Scientist: The target is a resolvase/invertase-type recombinase catalytic domain-containing protein from Lacrimispora.

Target sequence: MKTDNKKSVSRNAWIYCRVASNENNSIEMQRDRLIRFANERGFNIAGISQDIGSGLDFSRKGLAETKKAVCSKNADVVLVFNVSRIGRDTLKTTAYMKELNTLGAEFLSPTDGTIDIDFLEDAISRYYIKELS

Starting nanobody, numbered sequentially along the chain: QVQLVESGGGLVQVGGSLRLSCVVSGSNERIPYMGWYRQAPGKRREMVADIFNGGNTNYAGSVKGRFTISRDNAKKTSYLQMNNVKPEDTGVYYCRLIVSDSYWGQGTQVTVSS

Co-folded model of the target and the binder:
Amino acid sequence: MKTDNKKSVSRNAWIYCRVASNENNSIEMQRDRLIRFANERGFNIAGISQDIGSGLDFSRKGLAETKKAVCSKNADVVLVFNVSRIGRDTLKTTAYMKELNTLGAEFLSPTDGTIDIDFLEDAISRYYIKELS
Amino acid sequence: QVQLVESGGGLVQVGGSLRLSCVVSGSNERIPYMGWYRQAPGKRREMVADIFNGGNTNYAGSVKGRFTISRDNAKKTSYLQMNNVKPEDTGVYYCRLIVSDSYWGQGTQVTVSS
């Protein structure tokens, strides 16, 4: 028997949004785009968290909620519009993503595709080594 | 071709209950997002409740504990159970869904009388 069910296996996605300020419903627009992206990829949407605030502040409640969803195995994919939504500090952003990746989550973006966290870590390490030499 | 048919609006007394329904037709696609919004006279349309295809729900603070959103994926239907209604719940209630695009119903009036 042939099966056409390969695409029916759904992953559970958590949507994370952030804007510095919510002008012209900008966070709602980001949210809606990510809902459509999840649907395009066939994901179940496990939930959403969002922050209005600086990308330099990693104590944001929405980041904590996203981590909780991954820790509890409620989600195995985190959807962000792009990496800068997670943060504007490269080291802290990469560390956050690596932590969640170690807990079993993949990061996806409609603009960046699958985010290669190991590549980002390698780039940072090579920059640091170059600066020391 | 996507159509939303809302029902269940009307007059309800303070402290009473009302159940709104929204039936989606014209699409065979799964619906990742279904929501209910409302607009009182002279106010902006606001989200009341929404539900994702994974079952997660969100509520406006003003209705939390009193309203319950649910969905029946087989019937492509969203429900808003409104309990212990208050005068401030009066308004036009709109069904919304997101698939490839965002769709809105025409609205159903809910009027809470004392």
């Amino acid at each position: 028997m042939k099966t056409d069910n390969k695409k029916s296996v759904s992953r559970n996605a958590w949507i994370y949004c952030r804007v510095a300020s919510n002008e012209n419903n900008s966070i709602e627009m980001q949210r809606d785009r990510l809902i459509r992206f999840a649907n395009e990829r066939g994901f179940n949407i496990a939930g959403i968290s969002q922050d209005i605030g600086s990308g330099l502040d990693f104590s944001r409640k929405g980041l904590a909620e996203t981590k909780k969803a991954v820790c509890s195995k409620n989600a195995d994919v985190v959807l962000v519009f792009n990496v800068s939504r997670i943060g504007r500090d490269t080291l802290k952003t990469t560390a956050y993503m690596k932590e969640l990746n170690t807990l079993g989550a993949e990061f996806l973006s409609p603009t960046d595709g699958t985010i290669d966290i190991d590549f980002l870590e390698d780039a940072i390490s090579r920059y640091y080594i170059k600066e020391l030499s | 071709q996507v159509q939303l048919v809302e029902s269940g609006g009307g007059l309800v007394q303070v402290g009473g209950s009302l159940r709104l329904s929204c039936v989606v037709s014209g699409s065979n696609e799964r619906i990742p997002y279904m929501g209910w919004y409302r607009q009182a006279p002279g106010k902006r349309r606001e989200m009341v409740a929404d539900i994702f295809n994974g079952g997660n729900t969100n509520y406006a603070g003003s209705v939390k504990g009193r309203f319950t959103i649910s969905r029946d994926n087989a019937k492509k239907t969203s429900y808003l159970q409104m309990n212990n209604v208050k005068p401030e719940d009066t308004g036009v209630y709109y069904c919304r869904l997101i698939v490839s695009d965002s769709y809105w119903g025409q609205g159903t009036q809910v009027t809470v009388s004392s």

Colleague: All the structures and binding outcomes we discuss are computed by a model rather than measured.

Scientist: The first step is Pro32Leu in the binder's CDR1, where the proline rests against the target's Ile35 and Asn39. What happens?

Colleague: The variant is far less likely to bind, by the model, and has no reliable placement on the target. Proline is compact and restricts the backbone, so leucine may both loosen the loop and crowd the target's helix. The starting design remains the running best.

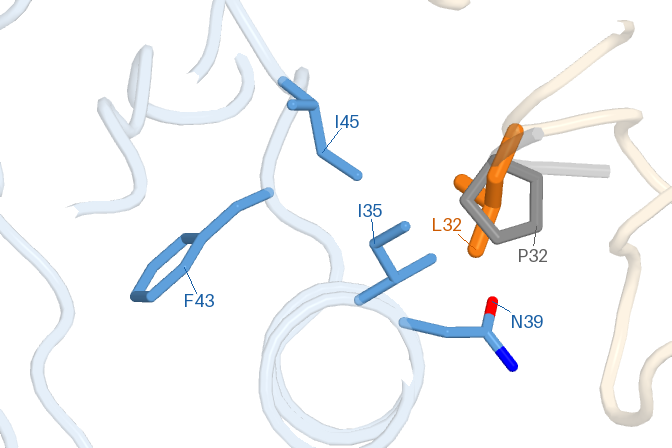
Pro32Leu near the target's Ile35 and Asn39, with the old side chain gray, the new one orange and target residues blue. Dashes in these pictures mark polar contacts in a single prediction; the description keeps to bonds found in a majority of the models.

Scientist: What about Phe52Trp/Asn58His in CDR2? The binder's Phe52 lies against the target's Ile35, Ile45 and Ile48, while its Asn58 only grazes Ile48.

Colleague: By the model, binding becomes much less likely, so both swaps are dropped. No dependable complex emerges. Tryptophan could be too large for that hydrophobic patch, but the histidine could also be responsible.

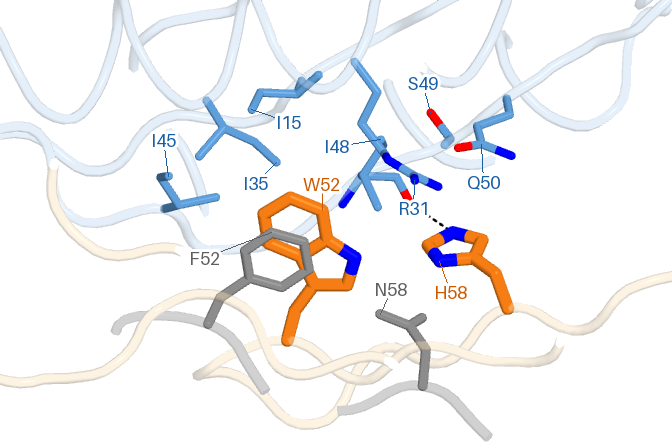
Phe52Trp/Asn58His with target residues including Ile35, Ile45 and Ile48.

Scientist: The binder's Asn56, also in CDR2, sits against the target's Ala46 and Gly47. How does Asn56Gln fare?

Colleague: It is more likely to bind, by the model, and becomes the running best. Glutamine keeps the contact with Gly47, gives up Ala46 and makes a hydrogen bond to the backbone of the target's Ile48. The extra methylene probably lets its amide reach that part of the strand.

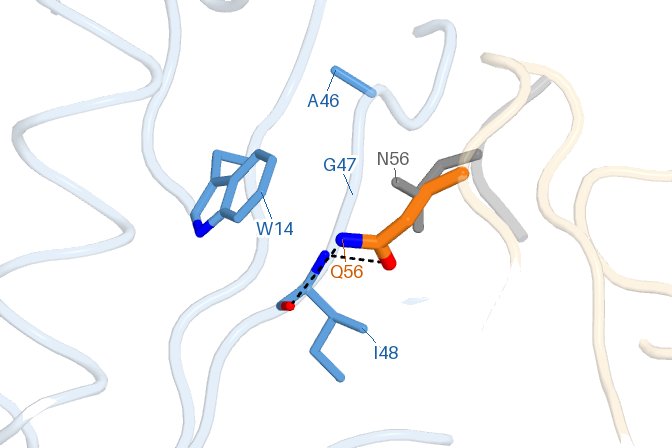
Asn56Gln beside the target's Ala46, Gly47 and Ile48.

Scientist: With Gln56 in place, take Asn28Val/Asn53Asp. The binder's Asn28 in CDR1 has no persistent target contact. Its Asn53 in CDR2 touches the target's Asn44 and hydrogen bonds to the backbone of Ile45.

Colleague: The model rates that pair far less likely to bind and cannot place it with confidence, so neither swap stays. I would suspect the aspartate, since it alters a contact residue, but this step cannot separate the two.

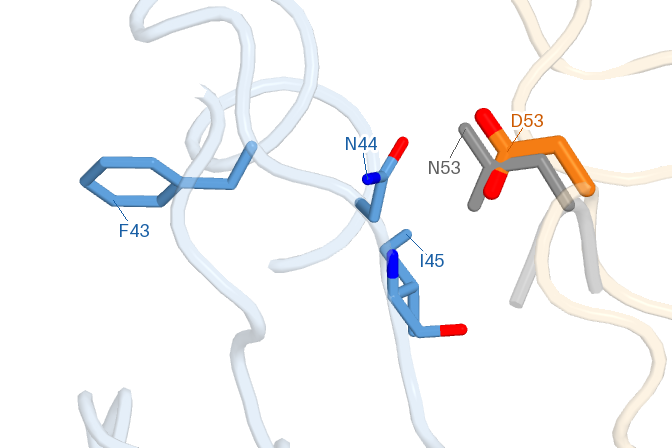
Asn53Asp, laid onto the earlier design's pose, near the target's Phe43, Asn44 and Ile45.

Scientist: And Asn58Trp by itself? That CDR2 asparagine just brushes the target's Ile48.

Colleague: The predicted chance of binding falls sharply, with no trustworthy pose, and Asn58 stays. A residue that hardly touches the target does not necessarily have room to grow. The bulky indole may get in the way of the neighbouring contacts.

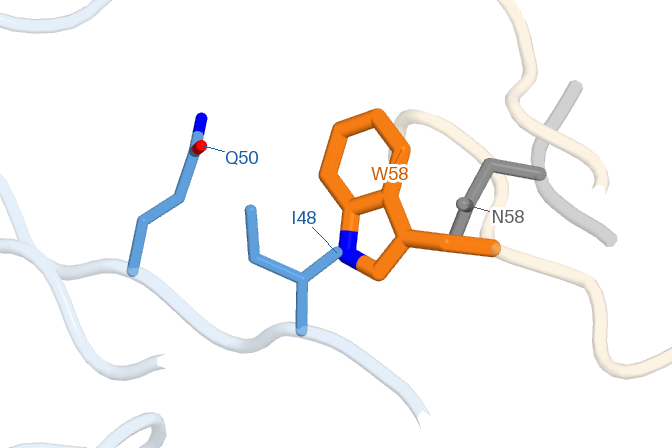
Asn58Trp near the target's Ile48 and Gln50.

Scientist: Next comes Asp50Gly/Ser102Asn. The binder's Asp50 in CDR2 forms a salt bridge with the target's Arg31, and its Ser102 in CDR3 has no regular partner on the target.

Colleague: This variant is much less likely to bind, by the model, and is set aside. Its position on the target is uncertain. Glycine cannot make the salt bridge, which is a plausible cause, though the swap at 102 may contribute.

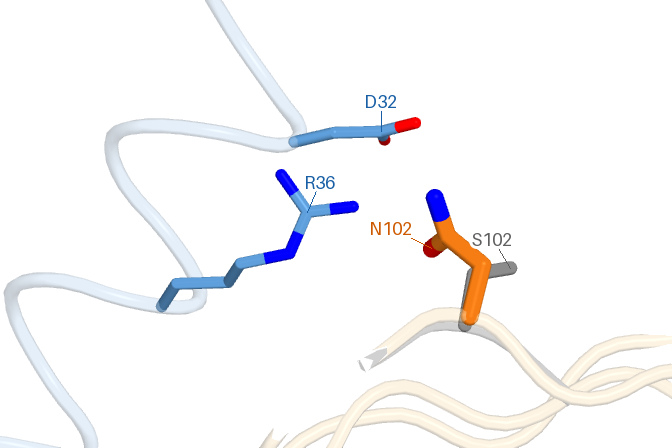
Ser102Asn, laid onto the earlier design's pose, with the target's Asp32 and Arg36.

Scientist: What does Asn53Asp do alone, at the binder residue that touches the target's Asn44 and bonds to the Ile45 backbone?

Colleague: Binding is again far less likely in the prediction, with no convincing pose, so this swap is enough to cause a large loss without Val28. Aspartate has nearly the shape of asparagine, but it is charged and its side chain cannot donate a hydrogen bond. I infer that the target's backbone needs a donor here. We keep Asn53.

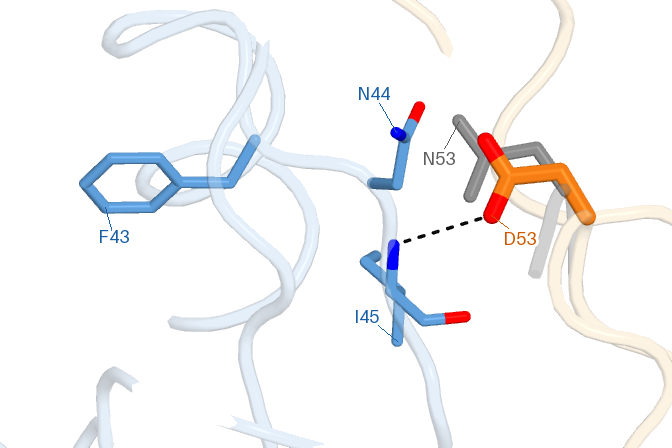
Asn53Asp beside the target's Phe43, Asn44 and Ile45.

Scientist: How about Asp50Ser, at the binder's salt bridge to the target's Arg31?

Colleague: The model makes it much less likely to bind and finds no settled arrangement. Serine is polar, but short and neutral. Both replacements for Asp50 remove the negative charge, which suggests that pairing with Arg31 helps anchor the complex. The aspartate is retained.

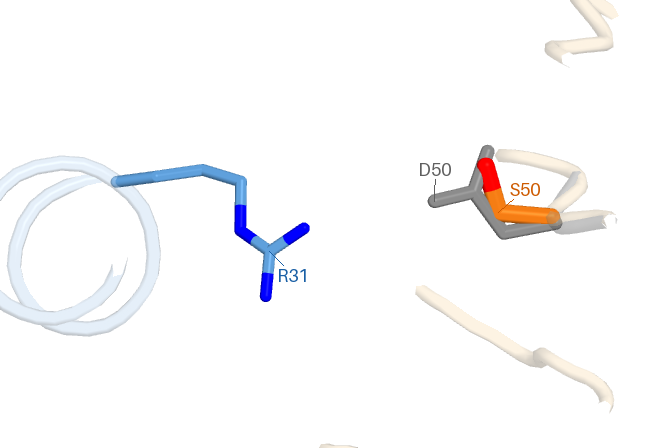
Asp50Ser, laid onto the earlier design's pose, with the target's Arg31.

Scientist: In CDR1, the binder's Tyr33 leans on the target's Ile35. What comes of Tyr33Phe?

Colleague: It is less likely to bind, by the model, so the running best is unchanged. The phenylalanine still meets Ile35 and also lies against the target's Arg31, so lost packing does not explain the result. The only chemical difference is the hydroxyl, which may offer a useful polar interaction near that arginine.

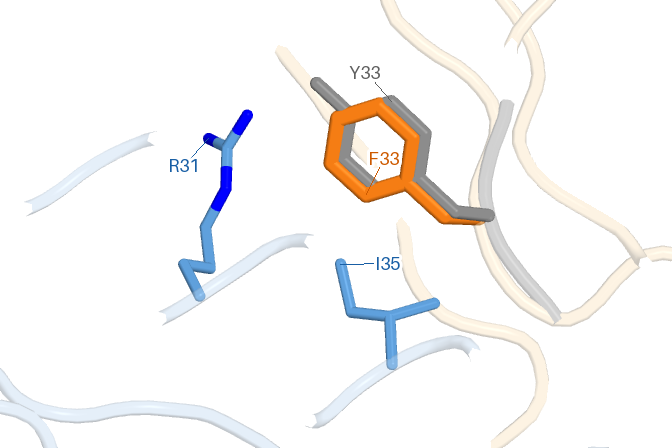
Tyr33Phe with the target's Arg31 and Ile35.

Scientist: And Tyr33Pro, replacing the same ring that covers the target's Ile35?

Colleague: That is far less likely to bind, by the model, and is discarded too. Unlike the phenylalanine variant, it yields no credible complex. Proline removes the aromatic surface as well as the hydroxyl, and it may distort the backbone next to the binder's Pro32.

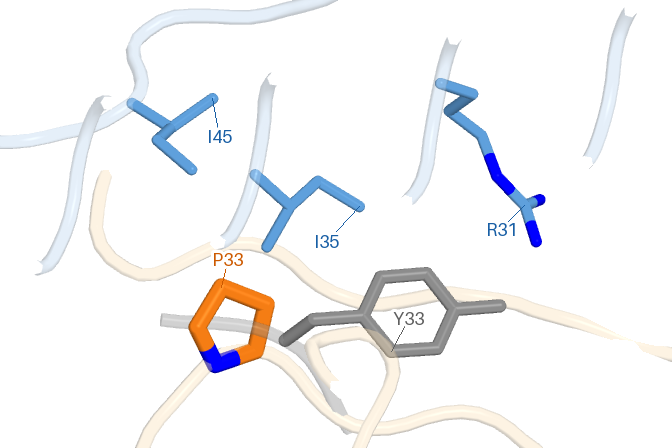
Tyr33Pro, laid onto the earlier design's pose, near the target's Arg31, Ile35 and Ile45.

Scientist: Consider Gly54Leu/Val99Leu. The binder's Gly54 in CDR2 makes a backbone-to-backbone hydrogen bond with the target's Ile45. Its Val99 in CDR3 skims the target's Arg36 and Asn39.

Colleague: The design is about as likely to bind as before, by the model, and neither swap is carried forward. Leu54 lies against the target's Asn12, Asn44, Ile45 and Ala46, and the binder's Asn53 gains a hydrogen bond to Asn44. However, the backbone bond at 54 disappears, as does the contact between the binder's Pro32 and the target's Ile35. Leu99 stays peripheral. The gains and losses may simply cancel.

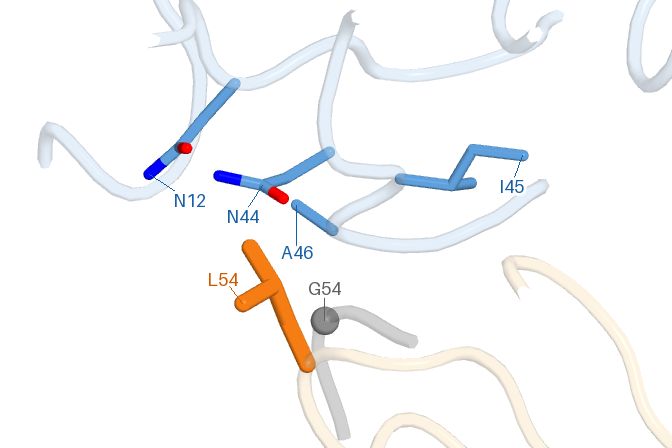
Gly54Leu among the target's Asn12, Asn44, Ile45 and Ala46.

Scientist: What of Glu29Ser in CDR1? The glutamate makes only glancing contact with the target's Asn39.

Colleague: The predicted likelihood of binding is essentially unchanged, and the running best keeps Glu29. Serine has no lasting contact with the target, so the glutamate's charge and length seem to add little.

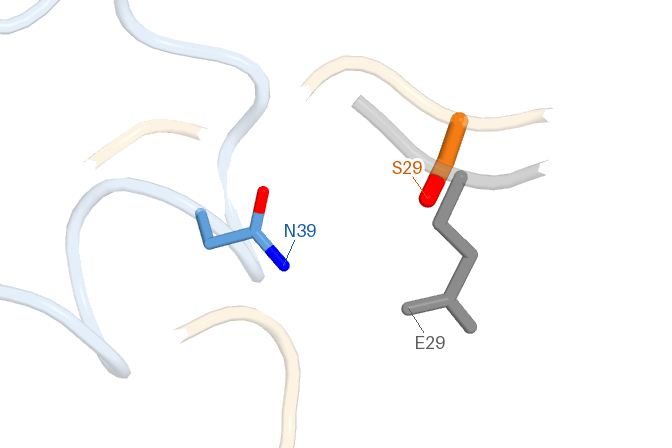
Glu29Ser near the target's Asn39.

Scientist: Then there is Ile31Met/Val99Ser. The binder's Ile31 in CDR1 has no consistent target contact, and its Val99 lightly touches the target's Arg36 and Asn39.

Colleague: By the model, this design is far more likely to bind, and it becomes the running best with both swaps. Met31 still makes no steady contact, and Ser99 only grazes the same residues. What changes is the binder's Arg30, which gains hydrogen bonds to the side chain and backbone of the target's Asn39. Methionine might let CDR1 settle differently, or the small, polar serine might suit the space near Asn39. The effect looks indirect, and neither swap can be credited alone.

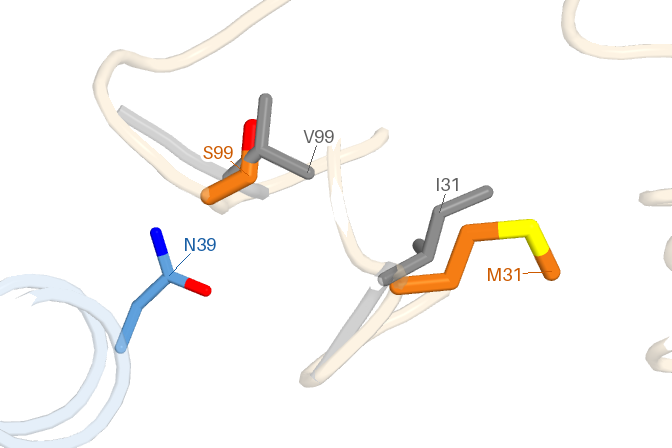
Ile31Met/Val99Ser with the target's Asn39.

Scientist: On that background, what does Asn58Phe do to the binder position that brushes the target's Ile48?

Colleague: It makes binding much less likely, by the model, and is not kept. The ring reaches the target's Gly47, but across the interface the binder's Pro32 loses the target's Ile35, and its Tyr33 no longer rests on the target's Arg31. The binder's Arg96 also moves away from that like-charged arginine. A ring at 58 may tilt the whole nanobody, which would fit the losses with tryptophan and with the histidine-containing pair.

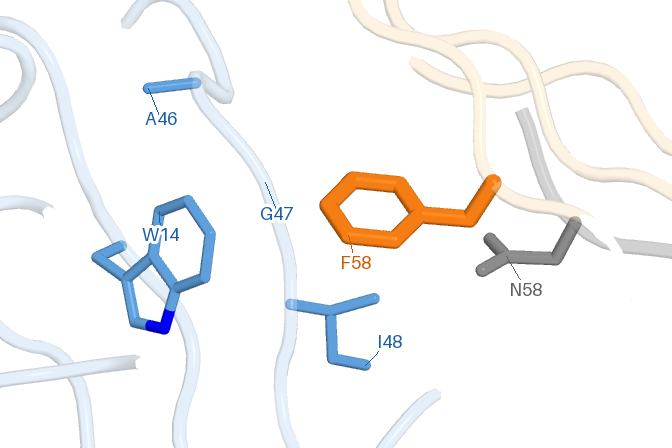
Asn58Phe near the target's Trp14, Ala46, Gly47 and Ile48.

Scientist: What about Asn53Tyr, where the binder's amide touches the target's Asn44 and bonds to the Ile45 backbone?

Colleague: The model finds it far less likely to bind, so Asn53 remains. Tyrosine still touches Asn44, but the bond to Ile45 is gone. The binder's Arg30 picks up a hydrogen bond to Asn44 while losing its bonds to the target's Asn39 and its contact with Gly42. Together with the aspartate result, this suggests that the site needs a short side chain with a well-placed donor.

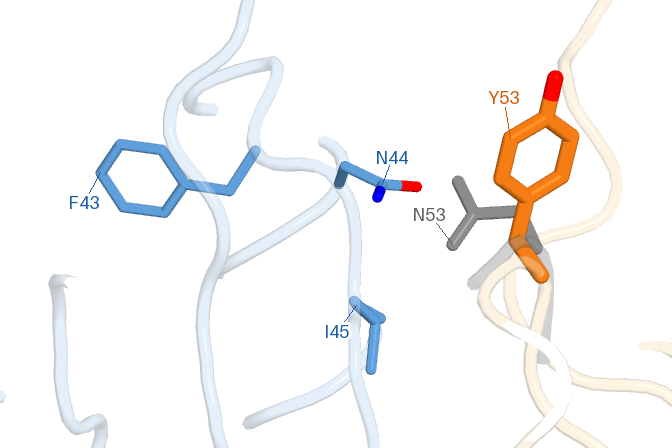
Asn53Tyr beside the target's Phe43, Asn44 and Ile45.

Scientist: Now Gly54Ser/Ser99Asn. The binder's Gly54 bonds through its backbone to the target's Ile45, and its Ser99 sits at the fringe of the target's Arg36 and Asn39.

Colleague: This pair is much less likely to bind, by the model, and is left behind despite its new contacts. Ser54 hydrogen bonds to the backbone of the target's Ile45 and Ala46 and rests against Ala46, while the backbone of Asn99 bonds to Asn39. The binder's framework Tyr37 bonds to the target's Glu28, and its Ile98 reaches Arg36.

Meanwhile, the binder's Arg30 loses its bond to the Asn39 backbone, its Pro32 leaves the target's Ile35, and its Tyr33 stops packing against the target's Arg31. The nanobody may have shifted at the expense of CDR1, though I cannot say which swap is responsible.

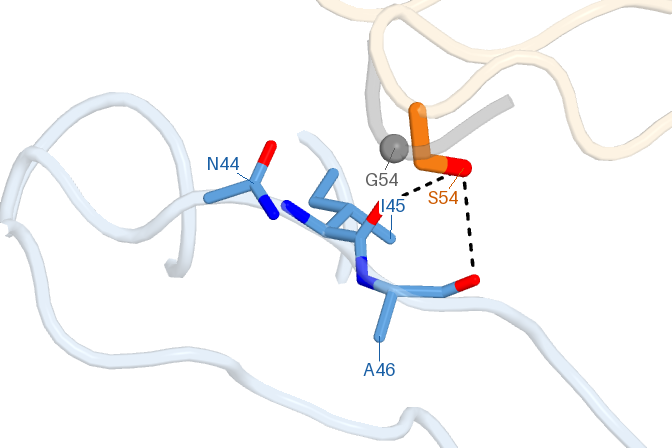
Gly54Ser beside the target's Asn44, Ile45 and Ala46.

Scientist: Which design is best overall?

Colleague: The one carrying Ile31Met/Asn56Gln/Val99Ser. It is far more likely to bind than the starting nanobody, by the model, and its interface is predicted with confidence.

Its sequence is: QVQLVESGGGLVQVGGSLRLSCVVSGSNERMPYMGWYRQAPGKRREMVADIFNGGQTNYAGSVKGRFTISRDNAKKTSYLQMNNVKPEDTGVYYCRLISSDSYWGQGTQVTVSS

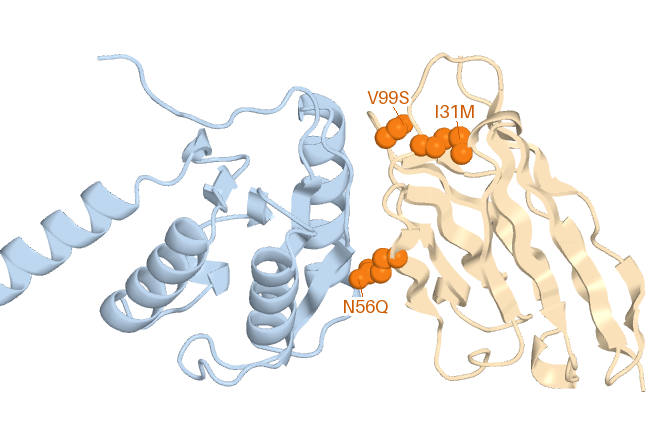
The whole final complex, with the target pale blue, the binder pale orange and the side chains that differ from the start as orange spheres.

Scientist: So what does this target want from a binder?

Colleague: The predictions favor hydrophobic cover for the target's Ile35, supplied by the binder's Pro32, Tyr33, Phe52 and Ile98, with Phe52 extending to Ile45 and Ile48. They favor an acid at binder position 50 to pair with the target's Arg31, which also hydrogen bonds to the binder's Tyr33 and Tyr37 in the final complex. The binder's Arg96 forms a salt bridge with the target's Asp32, although that position is never varied.

The target's exposed backbone calls for well-placed hydrogen bonds: from the binder's Asn53 and the Gly54 backbone to Ile45, from the longer Gln56 to Ile48, and from Arg30 to Asn39 and Phe43. Met31 and Ser99 are favored together, possibly because they help position Arg30, while binder position 29 tolerates serine.

In the binder, the predictions argue against leucine at 32, losing the tyrosine at 33 or the charge at 50, an acid or a large ring at 53, and aromatic bulk at 58. They also give no reward for extra contacts that come at the cost of CDR1's hold on the target's helix.